User: The site I want a nanobody to hold poses a mixed chemical problem: greasy patches, including a tryptophan, lie among acidic and basic side chains, with proline-rich loops alongside. A binder has to cover the grease without stranding its own charges. The target is tryptophan decarboxylase 2-like from Branchiostoma floridae, possibly a single domain of it.

Target sequence: MWLPLKMFGVGVFREALKEKLLLARYFHGKLKETGQFELPLEPELSVVLFRATAPPGVNINNFNQQLLDGLNSDGKIFMTPAVLSDQFYLRVCVLCFKAHIDHIDLCFSLIQDKRLYLWESLRSDA

Starting nanobody: QVQLVESGGGSVQAGGSLRLSCAASGSTSNIIILGWFRQAPGKEREGVAALNVRKGTLYYANSVKGRFTVSLDNAKNTVYLQMNSLKPEDTALYYCAAEAPIKATGRHRLYPMYWGQGTQVTVSA

The predicted pose of the binder on its target:
Amino acid sequence: MWLPLKMFGVGVFREALKEKLLLARYFHGKLKETGQFELPLEPELSVVLFRATAPPGVNINNFNQQLLDGLNSDGKIFMTPAVLSDQFYLRVCVLCFKAHIDHIDLCFSLIQDKRLYLWESLRSDA
Amino acid sequence: QVQLVESGGGSVQAGGSLRLSCAASGSTSNIIILGWFRQAPGKEREGVAALNVRKGTLYYANSVKGRFTVSLDNAKNTVYLQMNSLKPEDTALYYCAAEAPIKATGRHRLYPMYWGQGTQVTVSA
């Protein structure tokens, strides 16, 4: 790779990575500001881990499994599980999106809507 | 915005009772969920009891069913937690929580959950 292409390619590559890291921090911040999620780690590698607060009497791991499955089956976004110390988290990798701030905001909106739907769909025992 | 102030915490012996209160103020007309969570030292926060205001659905942790009762006084915008037959395992910082949607600009909705500062409950053997 000759010097002019390498110089321009390196700069564009660095700015693209910086953008993705900033988007991960943006997404993490939006989740944190709602007060609805537990976030065990600060984003360092374009990855955001979180889990939703579950209703009383609902197992939080099962609740977040249903949240993950519901979001993935809707087919608009894709997330993977992560288990830390027997705690189930949802994992979002910003590098795996064609990530733009609009896509991050859509992801955030879908997560909140599904979480509220699950809260409202659960029944208490009689 | 919603502001939550808990009260009624304290120390009791096992088998005793306490009643926690949480006064909600601010933009309270759209509250969907009101409830109580607790966190013991070195433990994760867990849900204790909650009420879906619009549907009337009640939620209780299995560990508190039959001992704790959540209720709402709409006139005072106050949610209560009546805690009977208290056990040392109930020792925790108890938080009031409320979820109320707000309209966001554009195409996104926000569903903030507001938290109080907590009131300590200590149950001695």

What does the starting design do there?

Expert: In the model, its CDR1 residues Ile32 and Ile33 pack on the target's Leu116 and Trp119. In CDR3, Glu99 forms a salt bridge with target Arg115, Leu110 packs on Phe108, and the backbone of Met113 hydrogen-bonds with that of Thr34. Framework Glu44 pairs with target Arg51. Structures here are modelled, and whether a mutation strengthens, weakens or leaves binding unchanged is likewise judged by computation, not measured.

User: Trial 1 puts proline in place of Tyr59, in CDR2. How does it fare?

Expert: The mutation is computed to be favorable, so Pro59 joins the incumbent. Tyr59 packs on target Pro55 and Pro56, and its side chain hydrogen-bonds to the backbone of Trp119. Pro59 only grazes Pro56 and Gly57, so the local contacts don't explain the gain. Changes elsewhere may: binder His108 now hydrogen-bonds to Ser109, Met113 packs on Trp119, and Trp115 packs on Thr53.

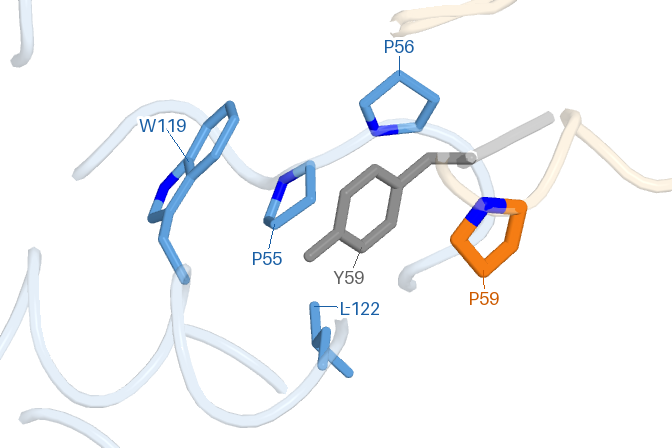
Proline (orange) in place of Tyr59 (gray), with target residues Pro55, Pro56, Trp119 and Leu122 in blue. Each close-up shows one of several predicted models, with close polar atoms joined by dashes; the discussion ignores those that don't recur across predictions.

User: Trial 2 stays in CDR2, with phenylalanine in place of Ala50 and aspartate in place of Asn52. Does the loop accept them?

Expert: Together they are predicted to be severely damaging, and the incumbent stands. Before the change, Ala50 packs on target Pro56 and Asn52 on Arg123. Afterwards the model settles on no reliable placement, so there are no new contacts to read. Phenylalanine may simply be too bulky where a small alanine sits, but the pair can't be separated.

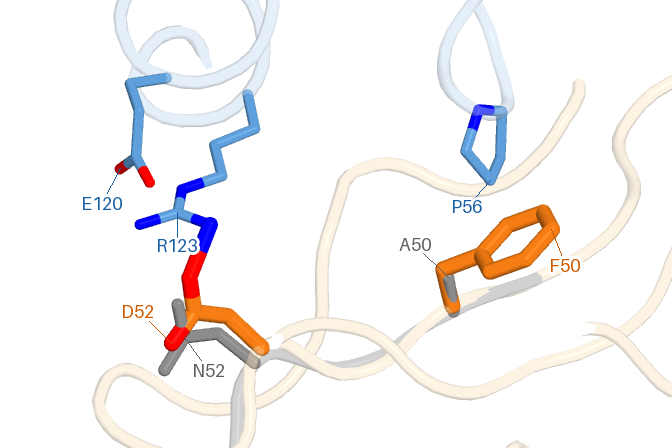
Phenylalanine in place of Ala50 and aspartate in place of Asn52, near target Pro56, Glu120 and Arg123.

User: Trial 3 moves to CDR3: leucine in place of Arg107, lysine in place of Tyr111 and valine in place of Pro112. What happens?

Expert: The trio ranks far better, and all three mutations enter the incumbent. Position 107 has no steady target contact before or after. Lys111 keeps the packing on target Leu116 and the backbone hydrogen bond to Gln36 that Tyr111 has, and adds one to Gln112. Pro112 makes only marginal contact with Thr34 and Gln36, whereas Val112 packs on Thr34. Framework Phe37 also gains packing on Trp119. Fuller packing at 112 may contribute, but no single mutation can take the credit.

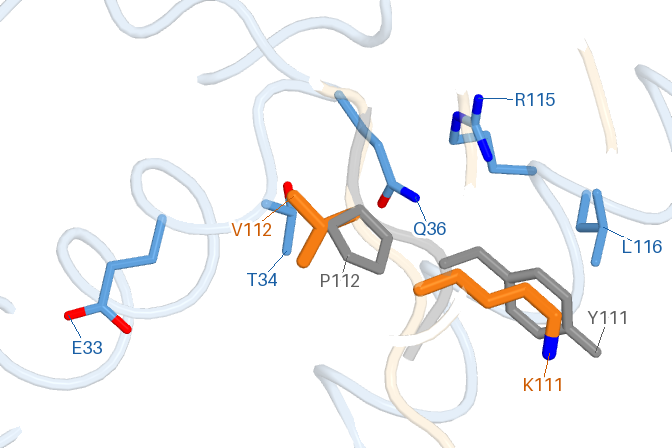
Lysine in place of Tyr111 and valine in place of Pro112, with target Glu33, Thr34, Gln36, Arg115 and Leu116.

User: Trial 4 tries isoleucine in place of Thr57, in CDR2. Is extra grease useful there?

Expert: It is predicted to be tolerated, ranking about level, so the incumbent keeps threonine. Neither side chain has a steady contact with the target, which probably explains why the swap matters so little.

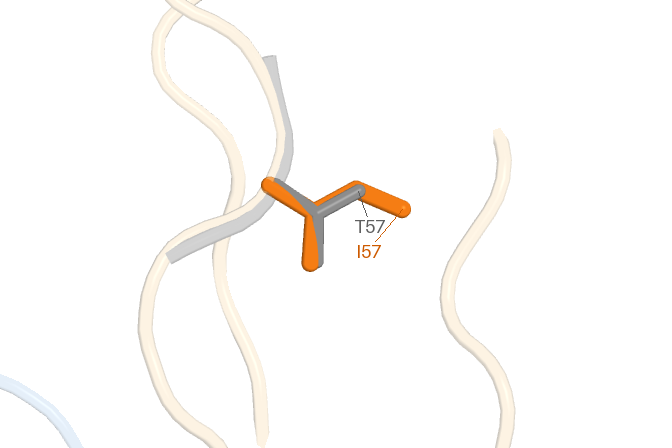
Isoleucine in place of Thr57, with no target residue close enough to be drawn.

User: Trial 5 returns to CDR3, with tyrosine in place of Lys111 and lysine in place of Val112. Which arrangement suits the site?

Expert: The new pair is superior by the score and is carried forward. The incumbent now has Pro59, Leu107, Tyr111 and Lys112. Tyr111 keeps both backbone hydrogen bonds, to target Gln36 and Gln112, and the packing on Leu116; Lys112 still packs on Thr34. Elsewhere, Ile32 packs on Leu116 and Glu99 gains a hydrogen bond to Gln36. An aromatic ring may suit greasy Leu116 better than a charged lysine does, though the two mutations are tested only together.

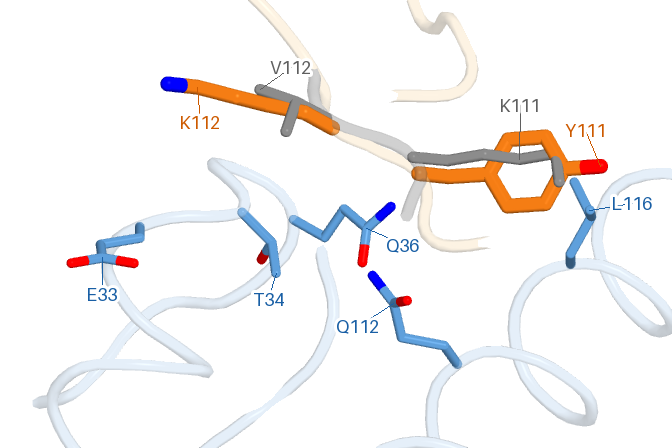
Tyrosine in place of Lys111 and lysine in place of Val112, near target Glu33, Thr34, Gln36, Gln112 and Leu116.

User: Trial 6 combines tyrosine in place of Pro59, aspartate in place of Glu99 and proline in place of Lys112. Can the incumbent absorb all three?

Expert: No; the set ranks far worse and is dropped. Pro59 packs on target Leu122 and Ser124, while Tyr59 moves to Pro55 and Pro56 and hydrogen-bonds to the Trp119 backbone. Asp99 keeps the salt bridge with Arg115 but loses the hydrogen bond to Gln36, perhaps because its side chain is shorter. Pro112 still packs on Thr34. Leu58 loses Trp119 and Leu122, and Tyr111 trades Leu116 for Gln112. Blame can't be divided among the three.

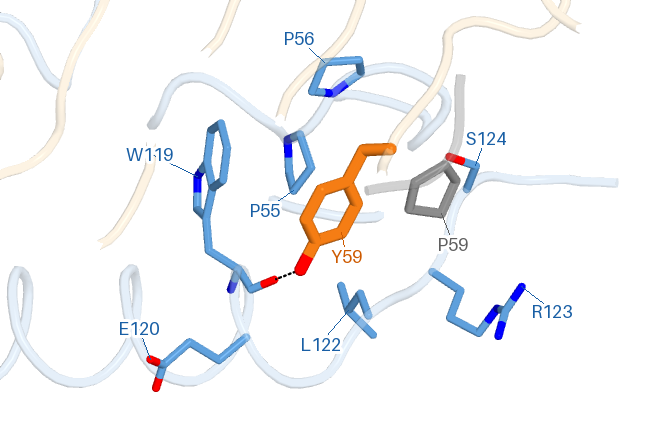
Tyrosine in place of Pro59, with target Pro55, Pro56, Trp119, Glu120, Leu122, Arg123 and Ser124.

User: Trial 7 puts isoleucine in place of Leu58 in CDR2, plus lysine in place of Arg109 and phenylalanine in place of Lys112 in CDR3. What is the verdict?

Expert: By a wide margin, this combination is inferior by the score, and the incumbent remains. Leu58 packs on target Trp119 and Leu122, Arg109 lightly touches Gln112, and Lys112 packs on Thr34; none of the replacements has a steady contact. The whole pose shifts, and Met113 and Trp115 lose Trp119 and Thr53. Phenylalanine's bulky ring may not fit beside Thr34, but the shift blurs each mutation's share.

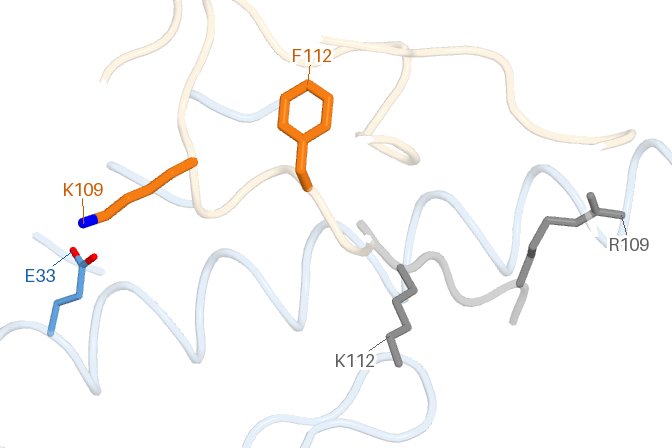
Phenylalanine in place of Lys112 and lysine in place of Arg109, with the old binder laid onto the new pose and target Glu33 drawn.

User: Trial 8 pairs valine in place of Ile33, in CDR1, with aspartate in place of Leu58. Does the site take a charge at 58?

Expert: The pair is computed to be unfavorable, and neither mutation is kept. Ile33 packs on target Trp119, which Val33 only skims. Asp58 holds neither Trp119 nor Leu122, both of which Leu58 covers, and Ile32 loses Leu116. A charged side chain is probably a poor substitute for leucine on such a greasy surface, though Val33 may share the blame.

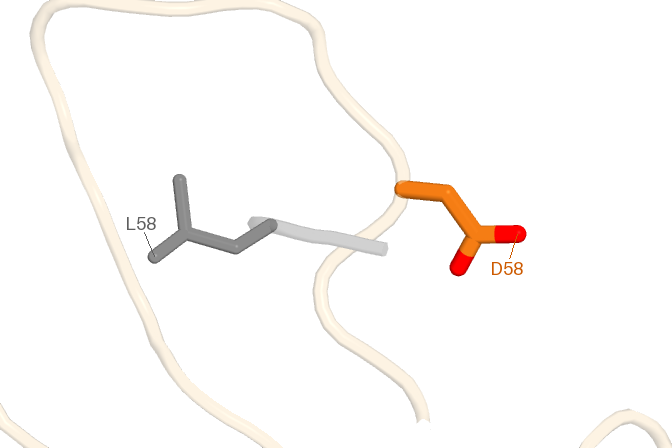
Aspartate in place of Leu58, with the old binder laid onto the new pose and no target residue close enough to be drawn.

User: Trial 9 trims the same position, with alanine in place of Leu58, and adds isoleucine in place of Pro59. Is that any gentler?

Expert: This pair is tolerated, by prediction: it ranks about even, and the incumbent is unchanged. Ala58 gives up Trp119 and Leu122 for faint contact with target Ser124 and Asp125, while Ile59 packs on Pro56 instead of Leu122 and Ser124. In return, binder Arg54 forms a salt bridge with Glu120 and His108 hydrogen-bonds to Asp113. Those polar gains may offset the lost packing.

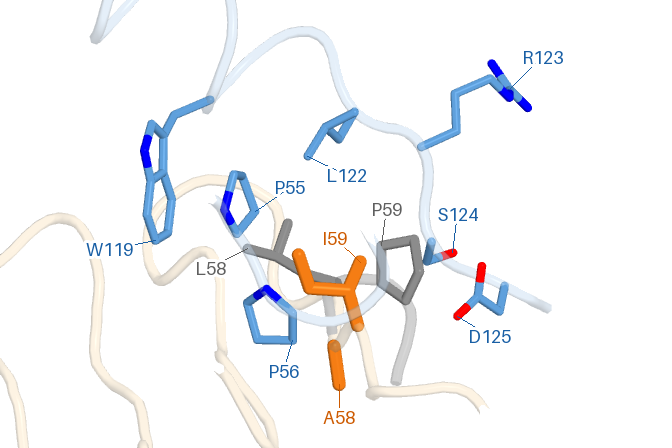
Isoleucine in place of Pro59 and alanine in place of Leu58, near target Pro55, Pro56, Trp119, Leu122, Arg123, Ser124 and Asp125.

User: Trial 10 is a single mutation, valine in place of Tyr111. How much does the ring matter?

Expert: Enough to notice: valine ranks worse, and Tyr111 stays. Both backbone hydrogen bonds, to target Gln36 and Gln112, survive, but the packing on Leu116 disappears. Ile32 loses Leu116 too, and Leu58 swaps Leu122 for Arg123. Valine is probably too small to cover Leu116 as tyrosine does.

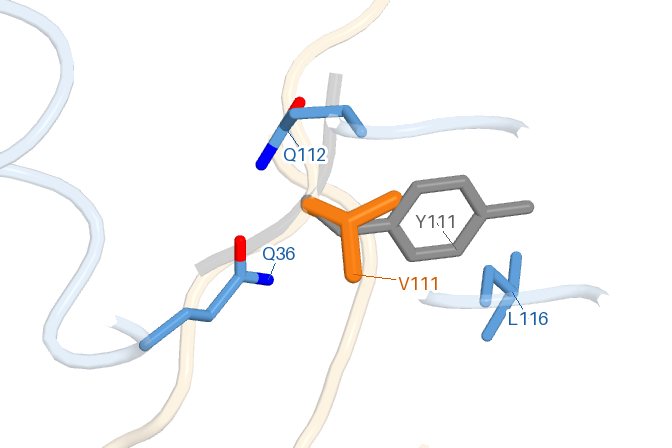
Valine in place of Tyr111, with target Gln36, Gln112 and Leu116.

User: Trial 11 places threonine for Lys112 and histidine in place of Met113. Does CDR3 hold?

Expert: It doesn't appear to. The pair is predicted to be highly damaging, with no trustworthy placement, and the incumbent stands. It removes Lys112, which packs on target Thr34, and Met113, which packs on Gly35 and Trp119 and shares a backbone hydrogen bond with Thr34. Histidine, being more polar, may be a weaker partner for Trp119, but the two effects can't be told apart.

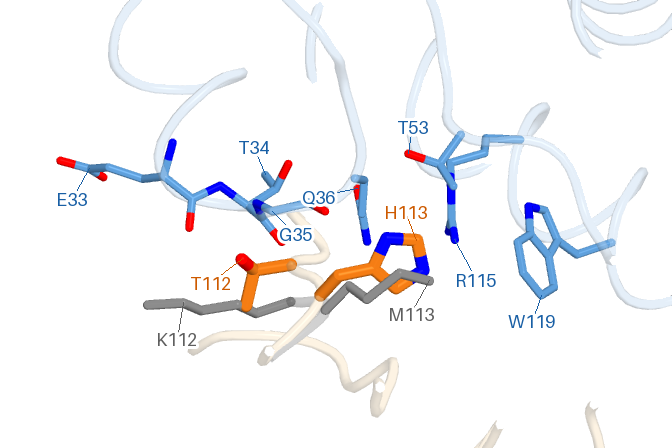
Histidine in place of Met113 and threonine in place of Lys112, laid onto the earlier design's pose, with target Glu33, Thr34, Gly35, Gln36, Thr53, Arg115 and Trp119.

User: Trial 12 brings proline in place of Ala50, threonine in place of Leu110 and serine in place of Tyr111. Where does that leave the design?

Expert: Far behind: the trio ranks much worse and is discarded. Pro50 still packs on target Pro56. Thr110 loses Phe108, only brushing Gln112. Ser111 keeps the backbone hydrogen bonds and adds a side-chain one to Gln36, but loses Leu116, as does Ile32. The likeliest reason is that small polar side chains leave Phe108 and Leu116 poorly covered, though Pro50 isn't cleared.

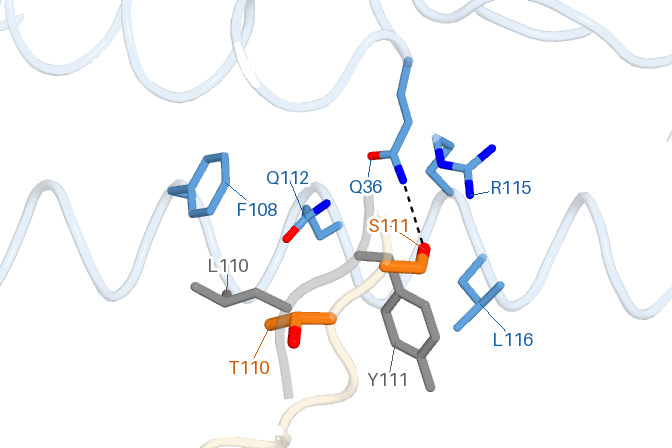
Serine in place of Tyr111 and threonine in place of Leu110, with target Gln36, Phe108, Gln112, Arg115 and Leu116.

User: Trial 13 joins isoleucine in place of Thr57, proline in place of Leu58 and lysine in place of Met113. Is this combination workable?

Expert: It is computed to be strongly unfavorable, again without a dependable pose, so nothing is carried forward. Isoleucine at 57 is neutral alone in trial 4, which points suspicion at the other two. Leu58 covers target Trp119 and Leu122, and Met113 packs on Gly35 and Trp119. Lysine's charge may suit that greasy contact badly, but Pro58 could be equally at fault.

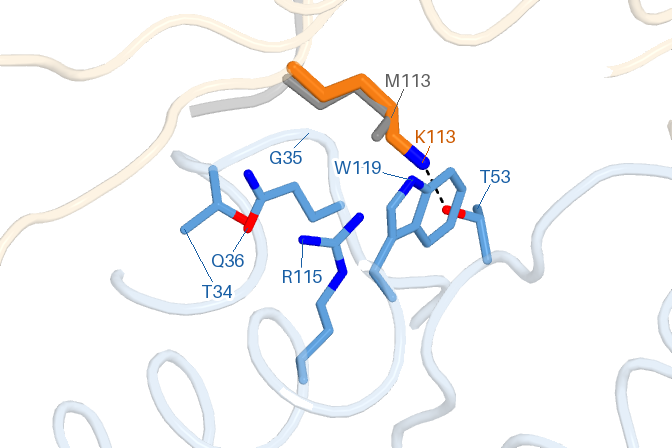
Lysine in place of Met113, with target Thr34, Gly35, Gln36, Thr53, Arg115 and Trp119.

User: Trial 14 tests tyrosine in place of Pro59 by itself. Does the incumbent depend on that proline?

Expert: Apparently not much: the mutation ranks level, and Pro59 is retained. Tyr59 again packs on target Pro55 and Pro56 and hydrogen-bonds to the Trp119 backbone. Arg54 gains a salt bridge with Glu120, and the Tyr60 backbone hydrogen-bonds to Ser124, while Leu58 loses Trp119 and Leu122. Gains and losses may roughly cancel. Tyr59 alone therefore doesn't account for the steep fall in trial 6.

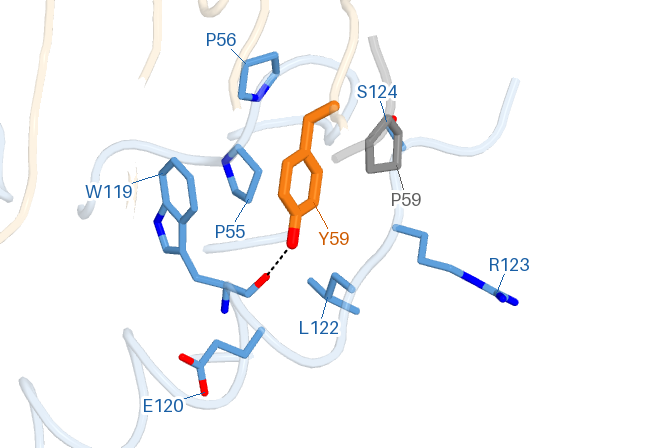
Tyrosine in place of Pro59, tested alone, with target Pro55, Pro56, Trp119, Glu120, Leu122, Arg123 and Ser124.

User: Trial 15 revisits isoleucine in place of Thr57, now on the later incumbent. Does the new background change the answer?

Expert: No, it remains neutral by prediction, and threonine stays. This time the backbone at 57 hydrogen-bonds to target Ser124, yet the ranking hardly moves. That one bond is probably worth little here.

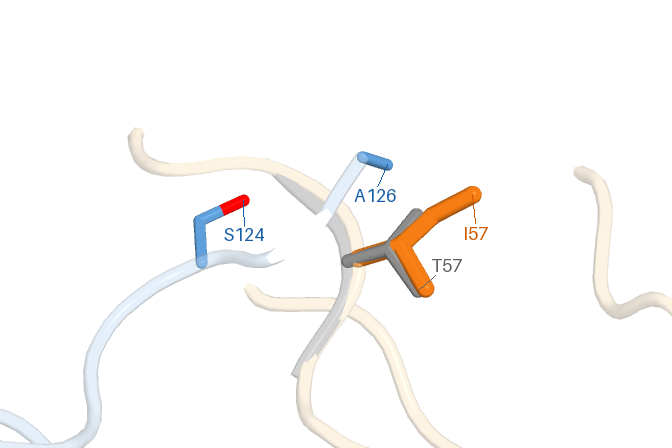
Isoleucine in place of Thr57 on the later design, with target Ser124 and Ala126.

User: Which design finishes on top?

Expert: The one set in trial 5. It differs from the start by proline in place of Tyr59, leucine in place of Arg107 and lysine in place of Pro112, and is predicted to be far better than the start.

Final design: QVQLVESGGGSVQAGGSLRLSCAASGSTSNIIILGWFRQAPGKEREGVAALNVRKGTLPYANSVKGRFTVSLDNAKNTVYLQMNSLKPEDTALYYCAAEAPIKATGLHRLYKMYWGQGTQVTVSA

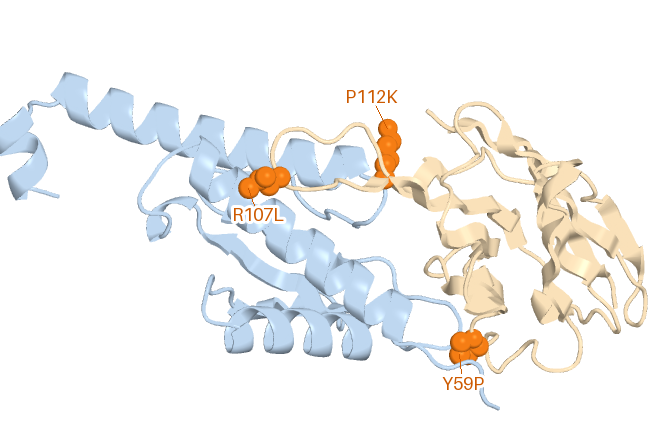
The whole final complex, target pale blue and binder pale orange, with the side chains that differ from the start as orange spheres.

User: So what does this target want from a binder?

Expert: The predictions favor a greasy core with well-placed charges around it. At 111, keep a large aromatic: tyrosine covers target Leu116, and valine alone ranks worse. Keep Met113 on Trp119 and Leu110 on Phe108, since polar or charged replacements appear only in failing combinations. Ile32 and Ile33 support the same greasy patch.

At 112, lysine beside Thr34 is the best choice seen; proline, phenylalanine and threonine all appear in sets that fall badly, though never alone. Keep Glu99 for Arg115 and Gln36, and Glu44 for Arg51, the first with some doubt and the second untested.

CDR2 is more forgiving in places. Position 59 accepts proline or tyrosine in the final background, and 57 accepts threonine or isoleucine. Leucine at 58 covers Trp119 and Leu122, yet alanine is tolerated alongside Ile59; aspartate, isoleucine and proline occur only in losing sets. Keep 50 small, as both larger residues come with steep losses, though always in company. Above all, avoid putting polar or charged side chains where Leu116, Trp119 and Phe108 need greasy cover.